The target was a bacterial UspA domain protein.

Target sequence: MTIVVAYVPRPEGHAALDKGIAMAKESGERLVVVNASPGGPHDDTTMIDGSELERLEQRLVDEAVPGEVKQFVRGNSAVNEIYALIEKENASLLIIGLRKRSAVGKLLLGSVAQELLLNVSCPVLAVKAG

Starting binder sequence: MSKELRKKLEEFVKKHKDEGVELVLIDTPPKILELEDKGPFEYAEIKKGELGPVNLENEEDTAIIFVYKSKKAIKDFEKEFGVELEPKKLN

The two are predicted to dock like this:
Amino acid sequence: MTIVVAYVPRPEGHAALDKGIAMAKESGERLVVVNASPGGPHDDTTMIDGSELERLEQRLVDEAVPGEVKQFVRGNSAVNEIYALIEKENASLLIIGLRKRSAVGKLLLGSVAQELLLNVSCPVLAVKAG
Amino acid sequence: MSKELRKKLEEFVKKHKDEGVELVLIDTPPKILELEDKGPFEYAEIKKGELGPVNLENEEDTAIIFVYKSKKAIKDFEKEFGVELEPKKLN
Repeated sequence: MTIVVAYVPRPEGHAALDKGIAMAKESGERLVVVNASPGGPHDDTTMIDGSELERLEQRLVDEAVPGEVKQFVRGNSAVNEIYALIEKENASLLIIGLRKRSAVGKLLLGSVAQELLLNVSCPVLAVKAG
Repeated sequence: MSKELRKKLEEFVKKHKDEGVELVLIDTPPKILELEDKGPFEYAEIKKGELGPVNLENEEDTAIIFVYKSKKAIKDFEKEFGVELEPKKLN
């Protein structure tokens, strides 16, 4: 069984990853961490670089969590890459992060997250940054 | 969340895939959510019951969101998981 984490290099992505690692440790499941281009004007704020990729991979090793880190850098359809991964892995759960938006504590459900929620074939767990 | 609950949730979503059922577990109240894009996002809150890591006895803290096309799917969920659901919209 495989847990998929949709990771971005922001506090909400860190929260999703922490949750995924904790759950994979408890269940003994495989964890796949996915960083994918969302498309549009904010590509540079959602993509990880090579050093972060290595750190994520090392963290899975250090935590003794079986799995891998995947990055889809050339997709104009990050959503489709995640759909395909979920089907290929027969994923049991998708974990996503919710962005904080305002001083009053509102959380943003982004357009990519909305599209994922409408179309994935497994349950989704949405977490907020701590 | 127990392995047993996660398997039941996964099987439920897959069983109702053609009915447009998507299940989202949120560890924060949905009343604080905003949509980036316009349009209704239909969901259901658990009105009564408990569902694993989501503590539904404290409705202020957690909710379950799923998109559905079928009133049957809501009834099937209530029966299978021993909960009551209340349909809602997030604007």

All structures, and every gain, loss or lack of change in binding, were computed rather than measured.

In the first trial, L25V+E34I was predicted to bind much more weakly than the starting design. Binder Leu25 had formed backbone hydrogen bonds with target Val124 and Ala126, and binder Glu34 with target Leu107 and Leu109. The variant could not be placed reliably on the target, leaving the cause unresolved. The starting design remained the parent sequence, meaning the best design so far.

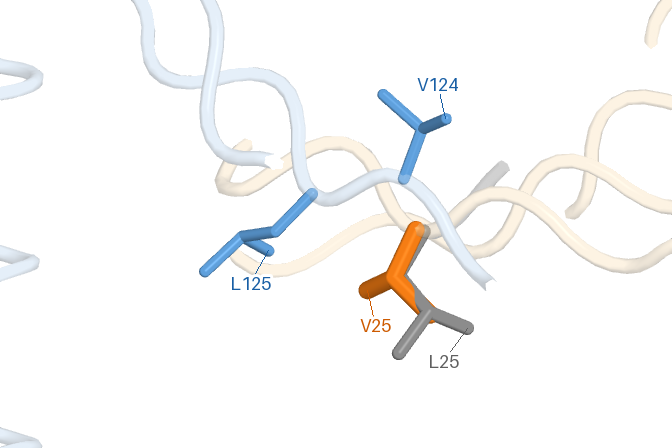
L25V beside target Val124 and Leu125, with the old side chain gray, the new one orange and target residues blue. These views use one predicted model apiece and draw its polar contacts as dashes; only those that persist from model to model count as bonds in the text.

R6L+E36Q was computed to be strongly unfavorable. Binder Arg6, in the first helix, had formed a salt bridge with target Glu29, which leucine cannot do, and binder Glu36 had hydrogen-bonded to target Leu109 and Ser111. No dependable complex emerged for comparison.

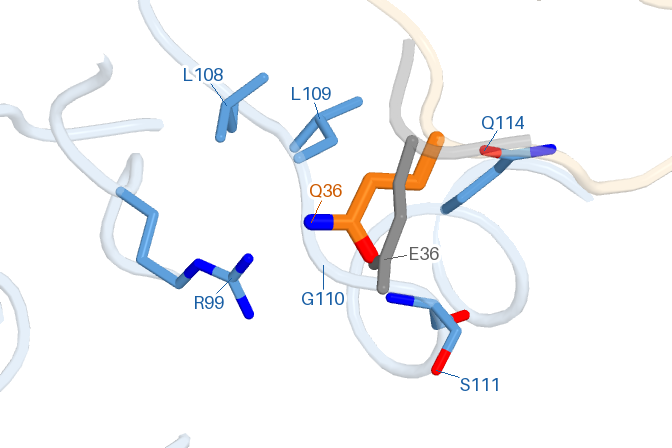
E36Q near target Leu109, Gly110 and Ser111.

E22N+T62F was a predicted winner and became the parent sequence. In the binder's first strand, Glu22 had rested against target Leu117, whereas Asn22 hydrogen-bonded to the backbone of target Leu117, Val120 and Cys122. Binder Phe62 made no persistent contact. A short, neutral amide plausibly suited these backbone groups, although neither mutation was tested alone.

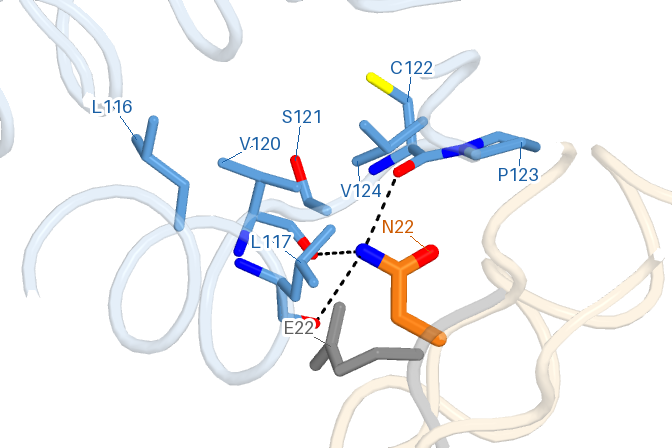
E22N near target Leu117, Val120 and Cys122.

By the model's reckoning, E36P+K71E was a weaker binder than the parent sequence. Binder Pro36 lay against target Leu108 to Gly110 but lost the glutamate's salt bridge to target Arg99 and its backbone bond to Leu109, consistent with proline's lack of both charge and an amide hydrogen. Binder position 71 had no lasting contact in either form.

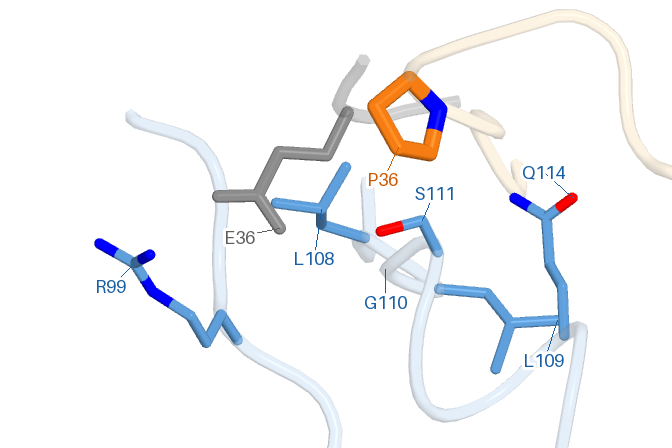
E36P near target Arg99, Leu109 and Gly110.

The modelled effect of E34W+K69H was highly unfavorable, and no reliable binding mode was found. Glu34, in the binder's second strand, had formed salt bridges with target Arg101 and Lys106, while binder Lys69 had only grazed target Asn119. A bulky, uncharged indole may have suited the basic patch poorly.

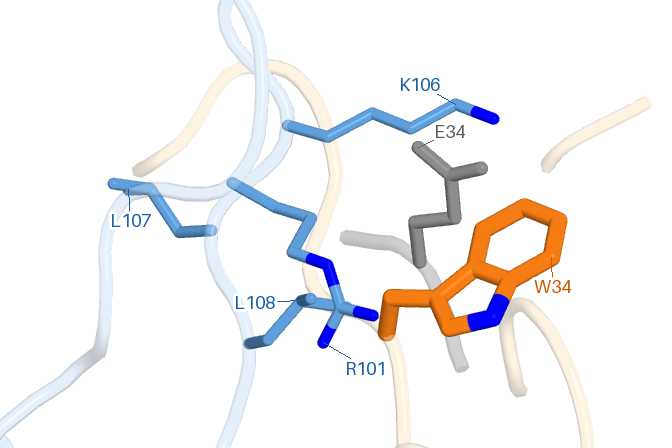
E34W near target Arg101 and Lys106.

K17N+D37N was about neutral for predicted binding and was not kept. Both binder loop positions changed partners: residue 17 traded a salt bridge with target Glu87 for a hydrogen bond to the Val120 backbone, and residue 37 bonded to target Gln114 instead of Ser111. The exchanges may have cancelled out.

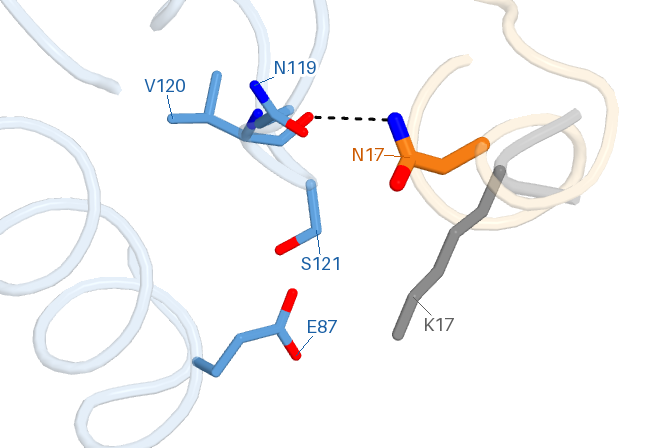
K17N near target Glu87, Val120 and Ser121.

V24L was predicted to bind more strongly and was carried forward. Val24, in the binder's first strand, had contacted target Leu117, and Leu24 also reached target Leu109 and Val124. Because this mutation stood alone, the gain belonged to it, probably through better filling of that hydrophobic patch.

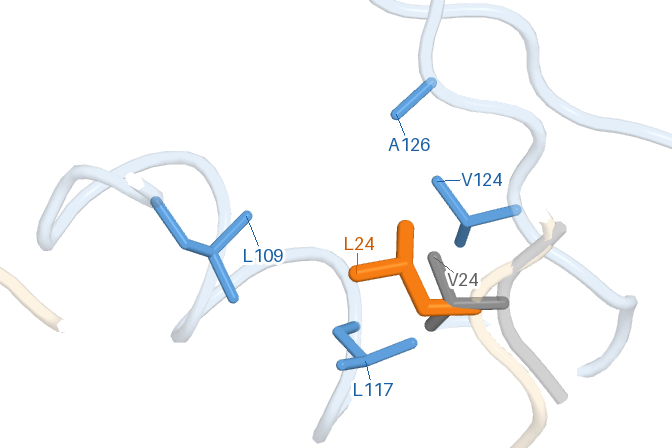
V24L near target Leu109, Leu117 and Val124.

N22L+L23V was markedly unfavorable in the model. Binder Leu22 still touched target Leu117 but lost the asparagine's hydrogen bonds, whereas binder Val23 preserved the backbone pairing with target Val124. Loss of the polar side chain was therefore the likelier cause.

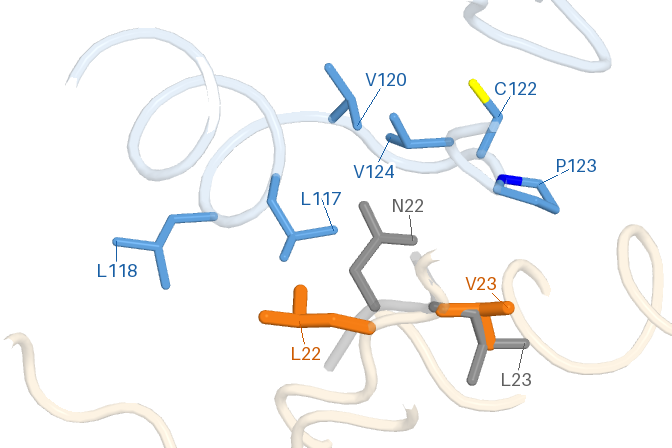
N22L+L23V near target Leu117, Cys122 and Val124.

E34S+E36P+V83I lost to the parent sequence on predicted binding. Binder Ser34 lacked the salt bridge to target Lys106, and neither it nor binder Pro36 retained a backbone bond with target Leu109, suggesting that the pairing along the second strand had frayed. Binder residue 83 stayed outside the interface.

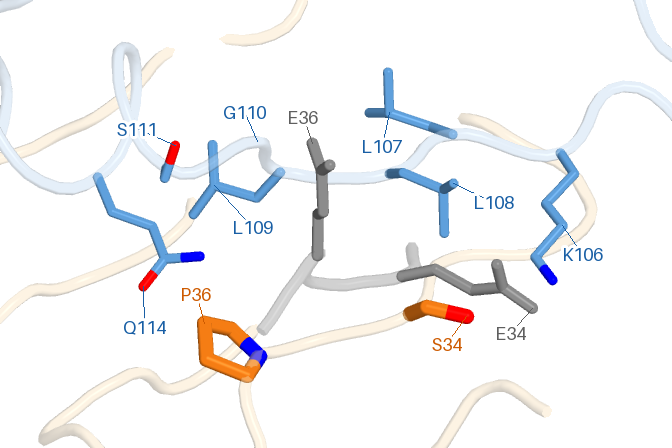
E34S+E36P near target Lys106, Leu109 and Gln114.

The model rated V13N+K14Y a weaker binder. In the binder's first helix, Asn13 replaced valine's nonpolar contacts with target Cys122 and Pro123 with a hydrogen bond to the Ser121 backbone. Binder Tyr14 lost the lysine's bonds to target Asn90 and Ala91 and found no steady partner. Either change could have been responsible.

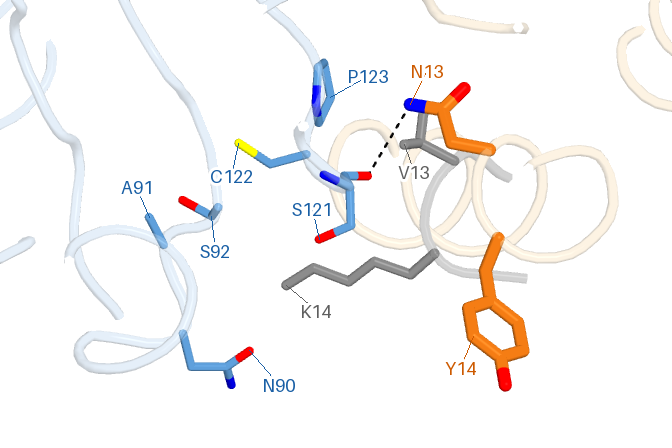
V13N+K14Y near target Asn90, Ser121 and Pro123.

E36S had essentially no computed effect and was not adopted. Binder Ser36 kept the backbone bond with target Leu109 and the contact with Gly110, and added a hydrogen bond to target Ser111. Together with the proline variants, this suggested that the backbone mattered more here than the charge.

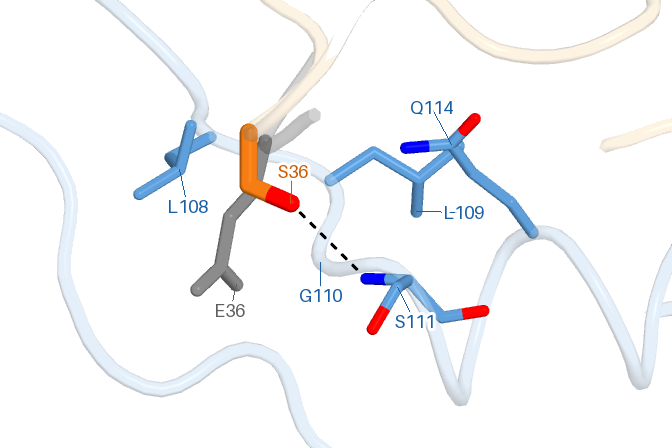
E36S near target Leu109, Gly110 and Ser111.

L25Q+E34D came out behind in predicted binding. Binder Gln25 retained the leucine's contacts with target Val124 to Ala126, and binder Asp34 formed a salt bridge with target Arg101 instead of Lys106. The contacts gave no clear explanation, though a polar amide now lay against target Leu125, and binder Lys31 and Ile32 lost their backbone bonds to target Gly105.

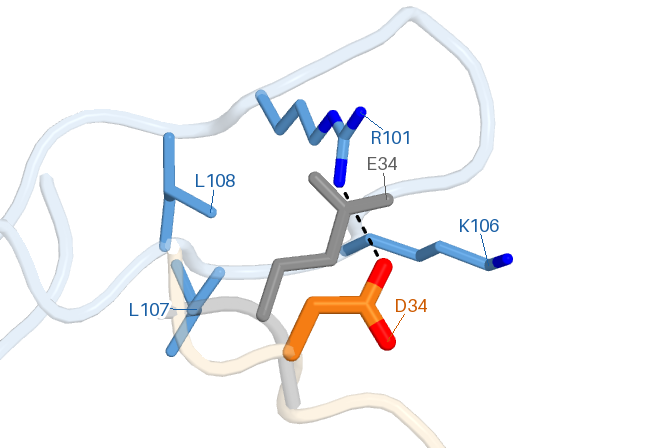
E34D near target Arg101, Lys106 and Leu107.

N22P+D27Y+F41Y was modelled as a far weaker binder. Binder Pro22, like leucine before it, lost the hydrogen bonds to the target backbone. In the binder's loops, Tyr27 gained contacts with target Ala126 and Val127, while Tyr41 kept target Leu118 but lost Gln114. The result again implicated position 22 without isolating it.

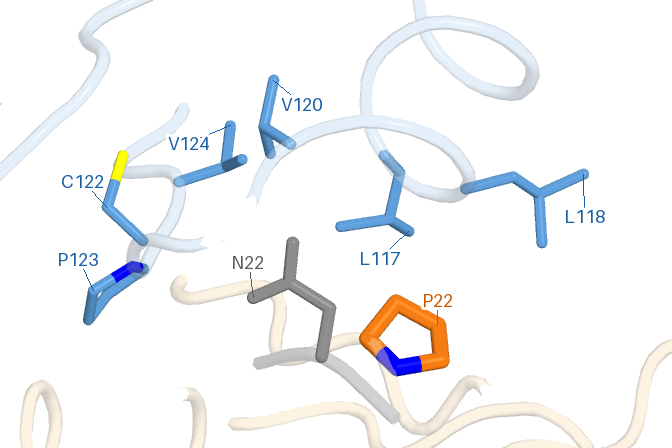
N22P near target Leu117, Val120 and Cys122.

E10D+E34D was favorable for predicted binding and became the parent sequence. Binder Asp10 kept the helix contacts with target Ser92 and Pro123. Binder Asp34 held the salt bridge to target Lys106 and also touched Leu108, and binder Lys3 gained contacts with target Met1, Ser27 and Glu29. Neither mutation could be credited alone, but the result pointed toward L25Q as the liability in L25Q+E34D.

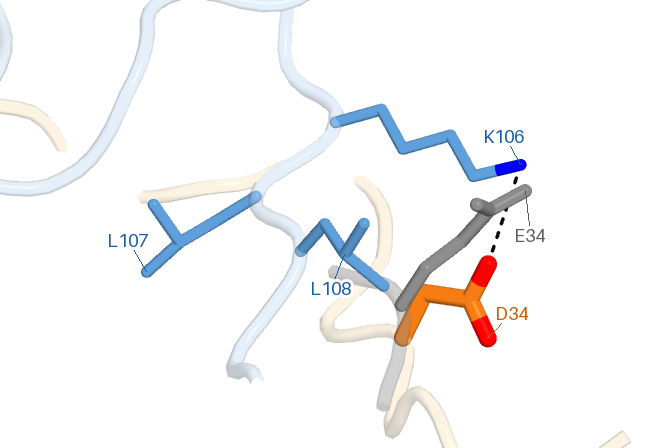
E34D near target Lys106, Leu107 and Leu108.

L24E+K31N was a predicted loser by a wide margin and gave no trustworthy complex. Binder Leu24 had sat against target Leu117 and Val124, and binder Lys31 had bonded through its backbone to target Gly105. Placing a carboxylate among nonpolar side chains was probably the greater cost.

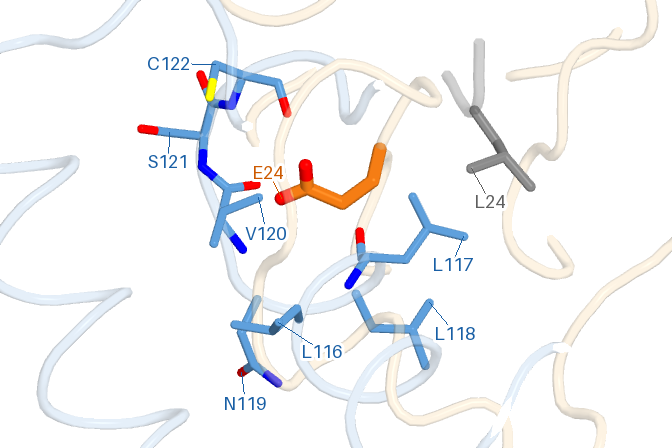
L24E, laid onto the earlier design's pose, near target Leu117 and Val120.

R6Q+K14E was expected to bind much more weakly than the parent sequence. Binder Gln6 lost the arginine's salt bridge to target Glu29 and its contact with Met23, while binder Glu14 lost the hydrogen bonds to target Ala91 and Ser121. Binder Lys3 also shed contacts, suggesting that the helix had loosened without these positive charges.

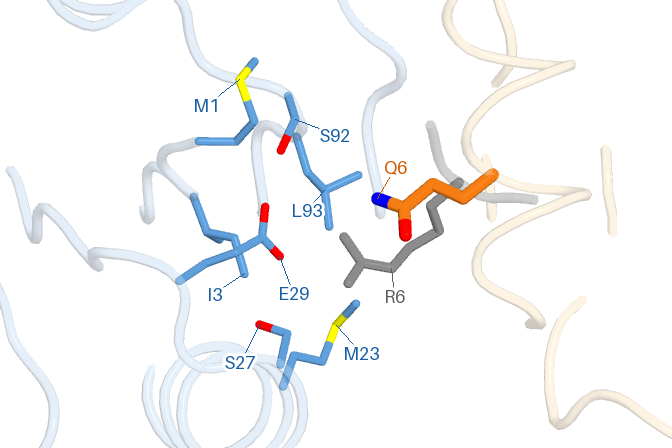
R6Q near target Met23, Glu29 and Ser92.

L33A+L35V was calculated to be unfavorable. In the binder's second strand, Ala33 no longer reached target Leu107, and Val35 kept target Leu109 but lost Gln114. The smaller side chains presumably covered this leucine-rich stretch less well.

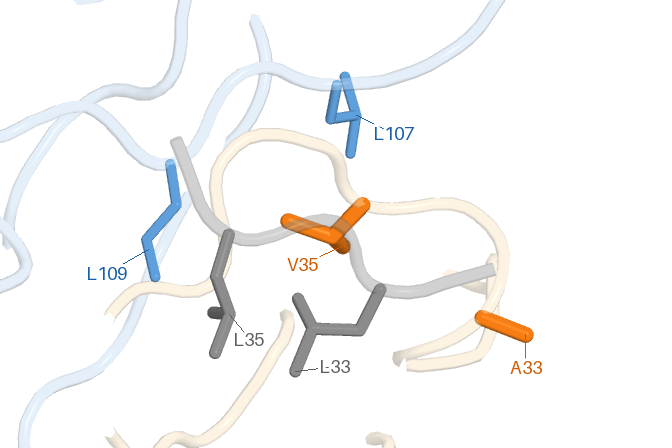
L33A+L35V near target Leu107 and Leu109, with the old binder laid onto the new pose.

I32E+D34E+E59P came out ahead in predicted binding and was kept. Binder Glu32 retained the backbone bond with target Leu107 but not with Gly105, and the restored binder Glu34 formed a salt bridge with target Arg101 in place of Lys106. Binder Pro59, in a loop, gained a backbone hydrogen bond to target Lys19. The contributions could not be separated.

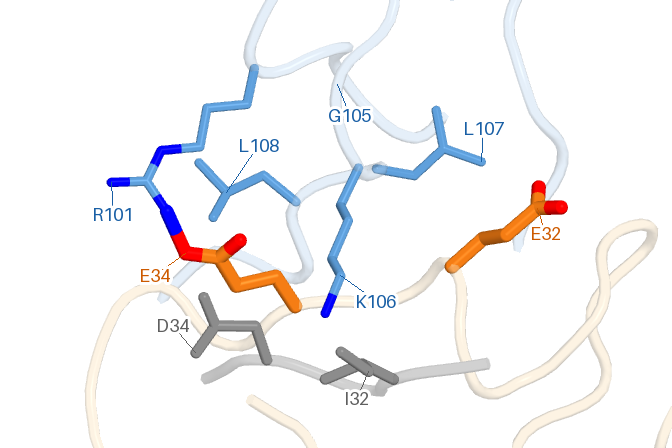
I32E+D34E near target Arg101, Gly105 and Leu107.

This last variant was the best overall and was predicted to bind far better than the starting design, from which it differed by E10D+E22N+V24L+I32E+E59P+T62F.

Final binder sequence: MSKELRKKLDEFVKKHKDEGVNLLLIDTPPKELELEDKGPFEYAEIKKGELGPVNLENPEDFAIIFVYKSKKAIKDFEKEFGVELEPKKLN

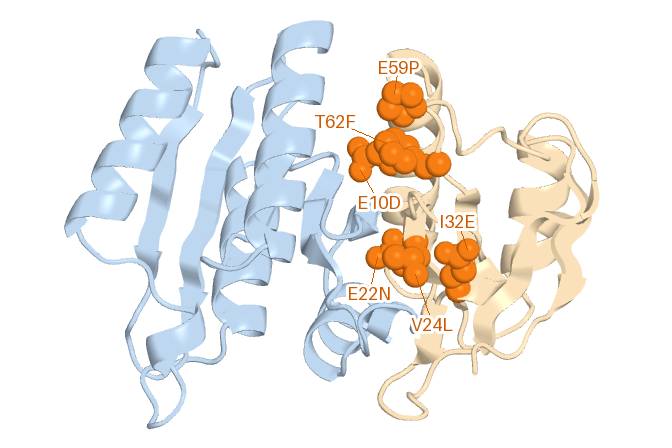
The final complex, with the target pale blue, the binder pale orange and side chains that differ from the start as orange spheres.

Overall, the predictions favored a binder that paired its backbone with two target segments: binder residues 23 and 25 with target Val124 to Ala126, and binder residues 32 to 36 with target Leu107 to Leu109. They favored leucine at binder position 24, against target Leu109, Leu117 and Val124, and, less directly, leucines at 25, 33 and 35. The preferred polar groups were binder Asn22, facing the target backbone, and an acid at binder position 34, facing target Arg101 or Lys106. Binder position 36 accepted glutamate or serine. In the binder's first helix, the better designs kept Arg6 beside target Glu29, nonpolar Val13 against target Pro123, and Lys14 near the target Ala91 backbone.

The binder changes to avoid, all inferred from combined mutations, were proline at 36, leucine or proline at 22, charged or polar side chains at 24 and 25, smaller ones at 33 and 35, and loss of the acid at 34 or the basic residues at 6 and 14.